Q: The target is an integration host factor-like helix-two turn-helix domain-containing protein from Eggerthellaceae.

Target sequence: MIPTLTTEQRRENLEKAKAARQRRAAILKGVADGSYTVPDVLNMAFTDDAVSRMKVFTLIKAAPGYGFARTQQTMRKLHISESRRLRGLGANQRAALVELFGGAR

Starting minibinder: SEEEEEELRRMRRRLIAIIEALVKLTDDEREKRQYRRHLKNVKKIKNLEQLRQLQDFLSYLLKRLKRKRERERRQ

The two are predicted to dock like this:
Amino acid sequence: MIPTLTTEQRRENLEKAKAARQRRAAILKGVADGSYTVPDVLNMAFTDDAVSRMKVFTLIKAAPGYGFARTQQTMRKLHISESRRLRGLGANQRAALVELFGGAR
Amino acid sequence: SEEEEEELRRMRRRLIAIIEALVKLTDDEREKRQYRRHLKNVKKIKNLEQLRQLQDFLSYLLKRLKRKRERERRQ
């Protein structure tokens, strides 16, 4: 028998994954209700591993006024693959998202 | 390596200066808190590519903020 993960280790890993999904869901709710801007979340991604793994598509779709079609069109215009996660964005792509969502503030 | 260590140190110094400028110039308390979080995090980042990505992003935000404040002075 090859000792890889114990039952407790598997349970701990599942709990971490659940916590990460709950964290991302809470952030996305904040985007939808205006508590967070898209640039706020881009900043969080540098210091929060769960947020860094969020899909860009999911983030944009959460913004007010964005449905599936508008999000898809935006991703295409920005040359961002639908599988891209926040940690994988390049400097120009982050800048483009800030210009699109960053408002006058 | 010693070259890598020196480059990390130089990049951290540049990042700290950028972050301090952002904190000083922004009027938004939520943004100030985020920038102060970056300040704490900079010394924890050991990967040059991660530091470069953060520097590029924060440099862009700083430039954007400076343009906004310049526009406001002209009005």

A: None of these binders has been made or tested; structures and outcomes alike are computed.

Q: Which better describes the binder variant Q53L+Y60W+R64S in the predictions: stronger than the starting design, or weaker?

A: Far weaker, as modelled. In the starting binder's third helix, Q53 grazes the target, while Y60 and R64 rest against target V98 and engage target E99 through a hydrogen bond and a salt bridge, respectively. The variant has no reliable placement, so losing those bonds is only a plausible cause.

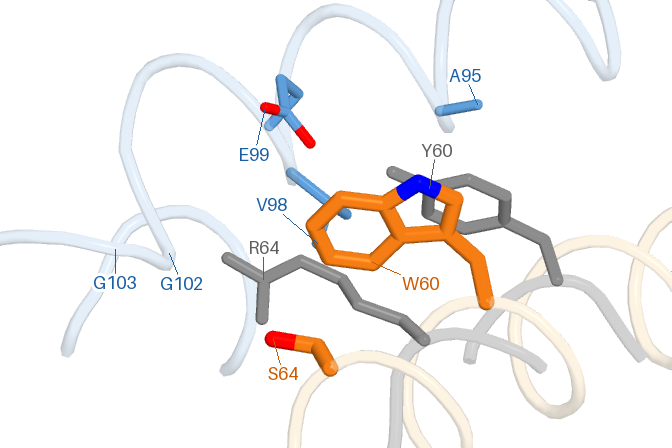
Y60W and R64S near target A95, V98 and E99, with old side chains gray, new ones orange and target residues blue. Only one of the repeated predictions is pictured each time, with dashes for its possible hydrogen bonds; the text goes by what most predictions agree on, which may be fewer bonds.

Q: Would F57L+L58I+Y60V be predicted to bind more weakly than the starting design, or more strongly?

A: Much more weakly, as computed. Binder F57, in the third helix, nestles among target L42, N43, F46, R94 and V98; leucine reaches only F46, R94 and A95. Binder I58 makes no lasting contact, V60 lacks the hydrogen bond to target E99, and the binder shifts. The smaller side chains may underfill this largely nonpolar surface.

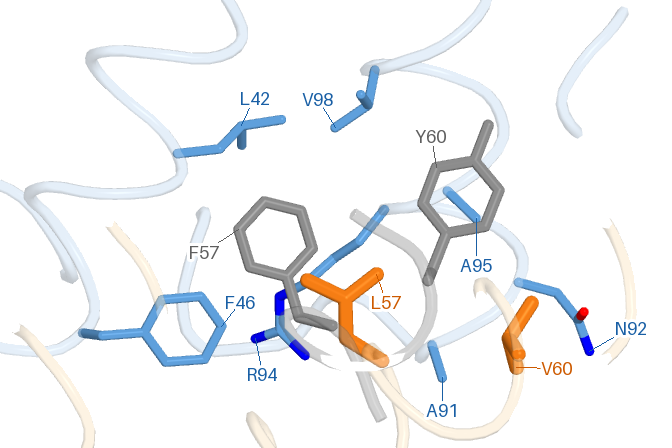
F57L and Y60V with target L42, F46, A91, N92 and V98.

Q: How does F57W+L58Y+R64L alter the way the binder recognises the target?

A: Predicted recognition worsens sharply, and no convincing arrangement emerges. Larger rings may crowd the area around target N43 and F46, and leucine cannot form binder R64's salt bridge, but these effects cannot be separated.

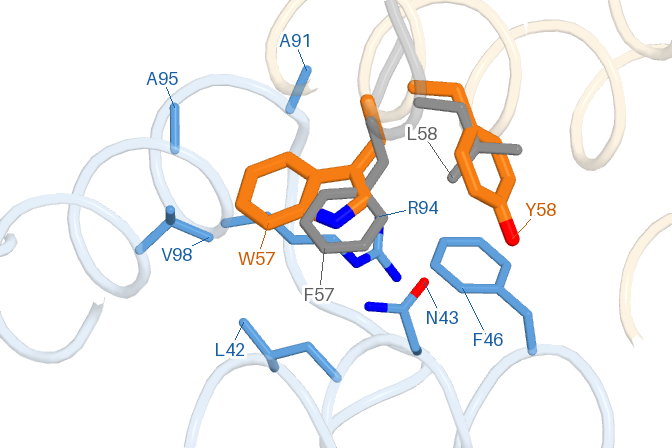
F57W and L58Y, overlaid on the earlier design's pose, near target L42, N43 and F46.

Q: Is it correct to say that D28Y outperforms the starting design?

A: No, it is predicted to underperform badly. Binder D28, in a loop, forms a salt bridge with target R105, whereas the uncharged tyrosine finds no stable partner. The binder moves, and its Q34 loses hold of target D40. The charge pair may help orient the starting design.

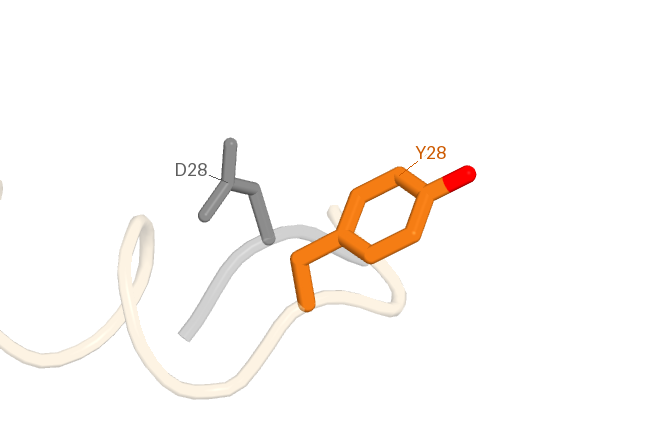
D28Y, with the old binder overlaid on the new pose.

Q: Is R64K expected to bind the target less well than the starting design?

A: Yes, far less well in the prediction. Lysine keeps the positive charge but holds neither target V98 nor E99, and the binder repositions. Charge alone seems insufficient: arginine's longer reach and broad hydrogen-bonding tip probably matter.

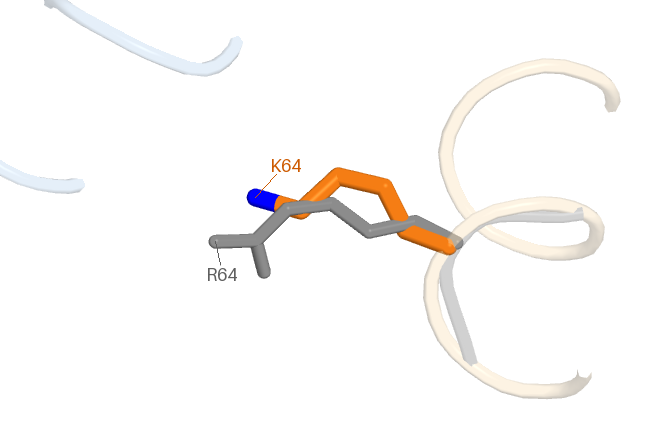
R64K, with the old binder superimposed on the new pose.

Q: Is N41D+Q53M+F57L bad news for binding?

A: Yes, predicted binding suffers greatly. Binder D41, in the second helix, still meets target T47, and M53 lies more closely against target F46, R87 and R94. But binder L57 retains only target F46 from the ring's cluster, and the binder shifts. The methionine apparently cannot compensate.

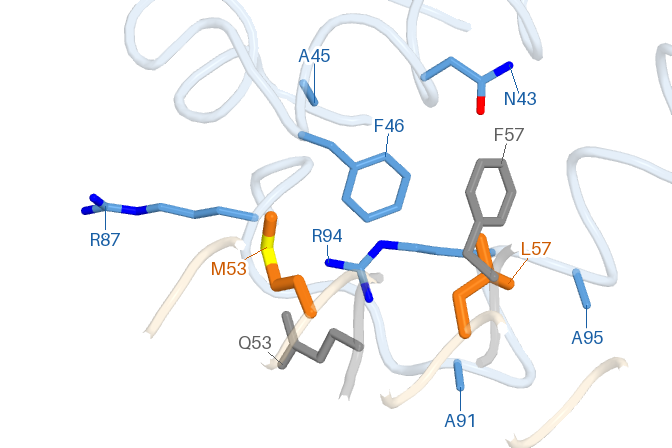
F57L and Q53M beside target F46, R87 and R94.

Q: Is R37M+F57V+K68R predicted to be a stronger binder than the starting design, or a weaker one?

A: A much weaker one, as modelled. Originally, binder R37 leans on target T47, and binder K68 hydrogen-bonds to the backbone of target R105. The variant's contacts are too uncertain to read, though shrinking binder F57 to valine could leave a gap.

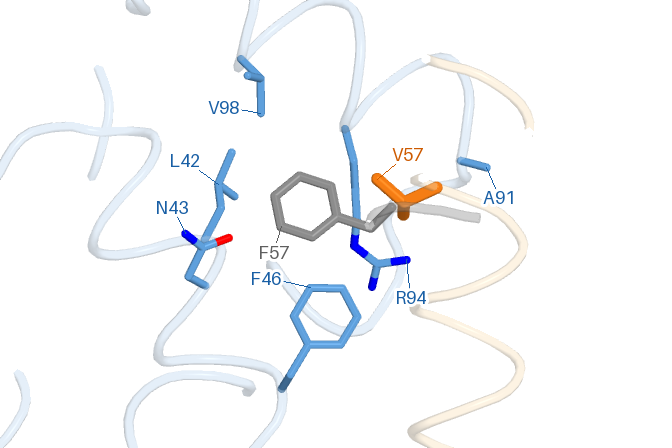
F57V among target L42, N43, F46, R94 and V98.

Q: Would L54F be expected to bind more weakly than the starting design, or more strongly?

A: More strongly, the prediction says. Binder L54, in the third helix, touches target F46; phenylalanine keeps that contact and extends to T47, probably burying more nonpolar surface. Binder Q34 also gains a hydrogen bond to target N43. L54F is carried forward in the best design so far.

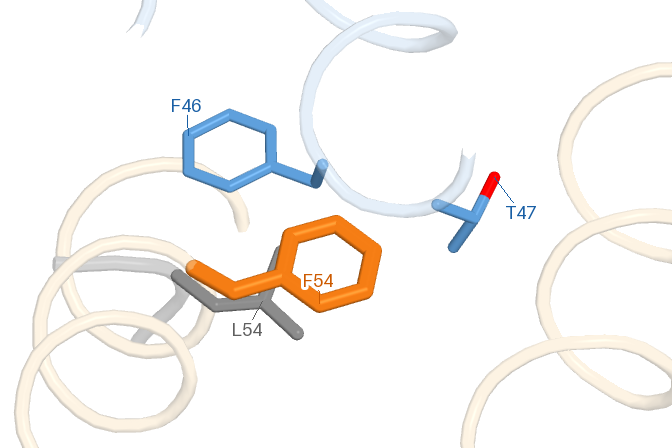
L54F beside target F46 and T47.

Q: How does adding Q34V+R37F+L51I alter recognition of the target?

A: It is predicted to worsen greatly. In the second helix, binder Q34 hydrogen-bonds to target N43 and the D40 backbone; valine instead rests against N43 and M44. Binder F37 only brushes target T47, and position 51 stays out of contact. Binder E31 also approaches target D40, so repulsion may compound the lost bonds.

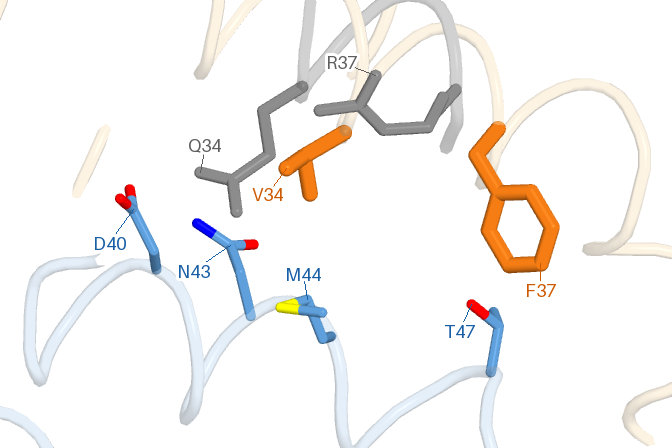
Q34V and R37F near target D40, N43, M44 and T47.

Q: Is it correct to say that Q34V+R37F+H38S outperforms the best design so far?

A: Yes, it is predicted to bind better. Binder V34 sits against target D40 and N43, and binder F37 reaches target M44 and D48, where the arginine has no lasting contact. Binder S38 keeps histidine's hydrogen bond to target N43 with less bulk. This trial differs from the previous one in having H38S and lacking L51I, so serine may let its neighbours settle, though that is not isolated. All three mutations join L54F.

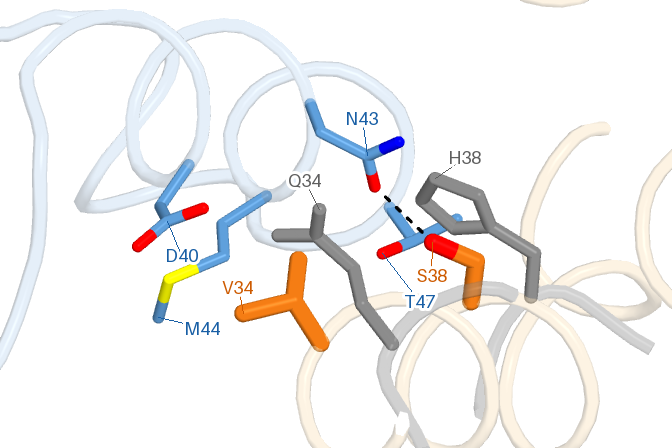
Q34V and H38S near target D40, N43, M44 and T47.

Q: Is S38L expected to bind less well than the best design so far?

A: Yes, predicted binding falls steeply, leaving no dependable placement. Leucine cannot make serine's hydrogen bond to target N43, and its branched, nonpolar side chain probably fits poorly against that amide.

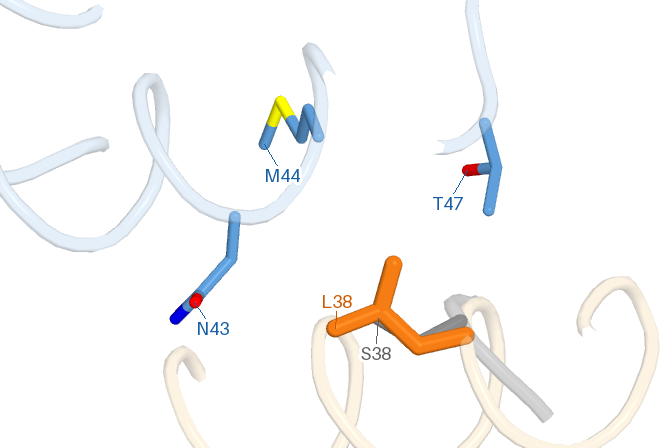
S38L near target N43, M44 and T47.

Q: Is V34S+F37Y+Y60F bad news for binding?

A: No, the predicted news is neutral. Binder S34 adds hydrogen bonds to target N43 and the D40 backbone, and binder Y37 adds them to target R23 and D48. Binder F60 still covers target A95 and V98 but cannot hydrogen-bond to E99, while binder R30 loses its salt bridge to target D40. Gains and losses may cancel, and the mutations are not kept.

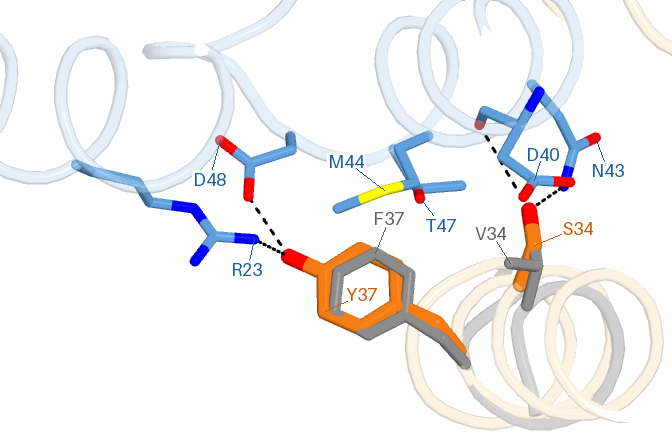
F37Y and V34S with target R23, D40, N43 and D48.

Q: Which better describes R30I+F57E+R64L as modelled: stronger than the best design so far, or weaker?

A: Far weaker, by prediction, with no trustworthy bound structure. The mutations remove the arginines that pair with target D40 and E99, and put a charge where the binder's ring meets target L42, F46 and V98. Any of these could hurt.

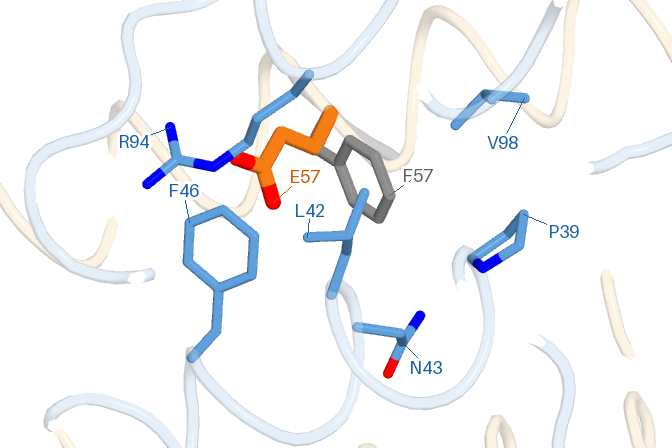
F57E, overlaid on the earlier design's pose, near target L42, F46 and V98.

Q: Would N41Y+F54Y+F57Y be predicted to bind more weakly than the best design so far, or more strongly?

A: Much more weakly, as computed. Binder Y41 spreads from target T47 onto N43 and M44, and binder Y54 hydrogen-bonds to target N43. However, the binder shifts: its Y57 misses target L42 and N43, and its R30 and V34 leave target D40. The added bulk and hydroxyls may not fit the earlier arrangement.

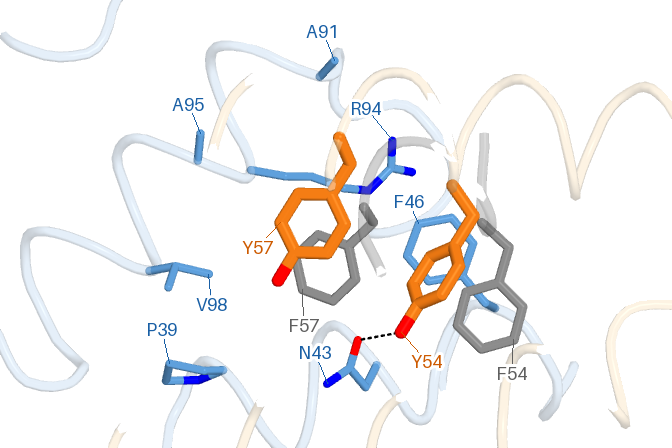
F57Y and F54Y with target N43, F46, R94 and V98.

Q: How does L58K+L61Y+R64W alter recognition?

A: Modelled recognition becomes far worse. Binder K58 gains a hydrogen bond to target N43, and binder Y61 reaches target P39 as well as V98. Binder W64 lies against target V98 and G102 without the E99 salt bridge. That loss may matter, but binder R67 takes up the pairing, so the contacts do not fully explain the drop.

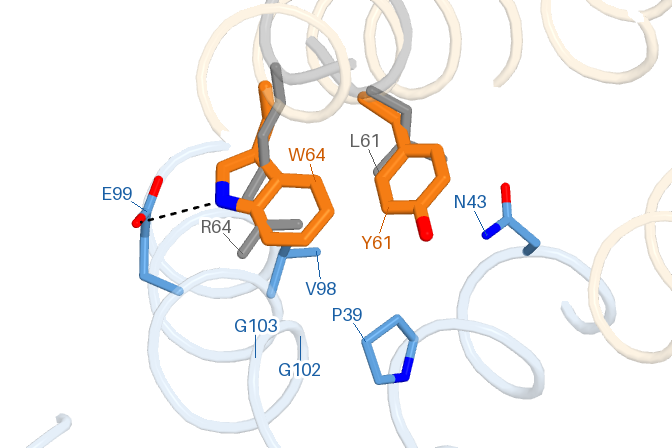
R64W and L61Y near target P39, V98, E99 and G102.

Q: Is it correct to say that Y35S+Q53Y+Y60M outperforms the best design so far?

A: No, it is expected to bind far worse. Binder Y53 gains packing and hydrogen bonds around target G90, A91 and R94, while binder S35 loses a faint touch on target N43. Binder M60 leaves target A95, V98 and E99 for A91 and N92, and the displaced binder's R30 releases target D40. The new contacts apparently cannot replace the old.

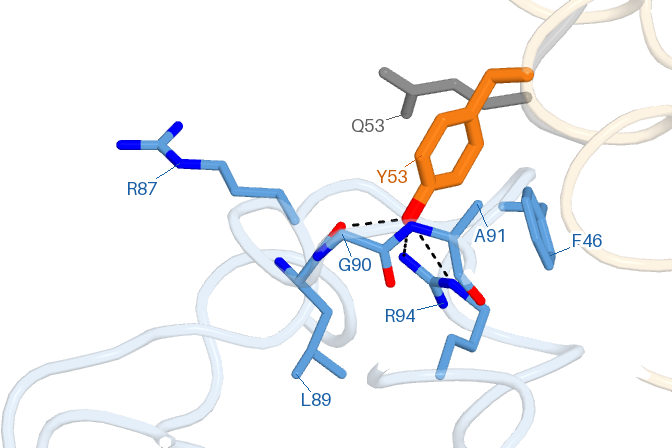
Q53Y with target F46, L89, G90, A91 and R94.

Q: Which design is best overall?

A: Q34V+R37F+H38S+L54F, which has a confidently modelled interface and is predicted to bind better than the start.

Final sequence: SEEEEEELRRMRRRLIAIIEALVKLTDDEREKRVYRFSLKNVKKIKNLEQLRQFQDFLSYLLKRLKRKRERERRQ

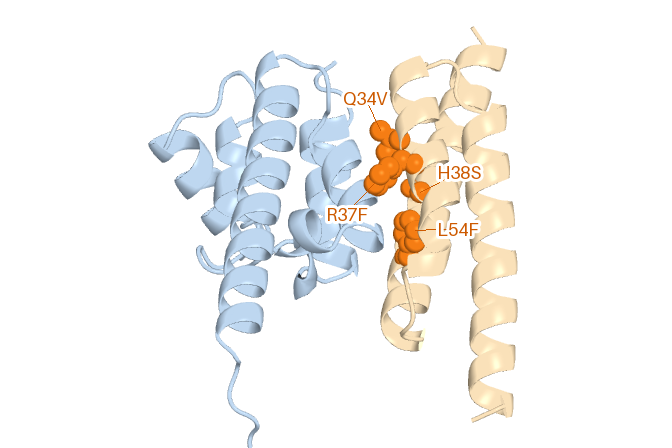
The whole final complex, target pale blue and binder pale orange, with side chains that differ from the start as orange spheres.

Q: What does this target want from a binder?

A: On the binder's third helix, the predictions favor phenylalanine at 54 against target F46 and T47, and at 57 among target L42, F46 and V98. Every replacement of binder F57 fares poorly, though always alongside other mutations. Binder Y60, L61 and R64 cover target V98, with the arginine pairing with E99. Phenylalanine at 60 is tolerated in one combination.

On the second helix, they favor binder R30 opposite target D40, and V34 and F37 together with a small hydrogen-bonding serine at 38 facing target N43. Serine at 34 with tyrosine at 37 appears workable too.

The clearest things to avoid come from single binder mutations: lysine at 64, leucine at 38 and, at least in the starting design, tyrosine at 28. More broadly, the predictions favor preserving how the binder sits, since every variant that shifts it fares far worse despite its new contacts.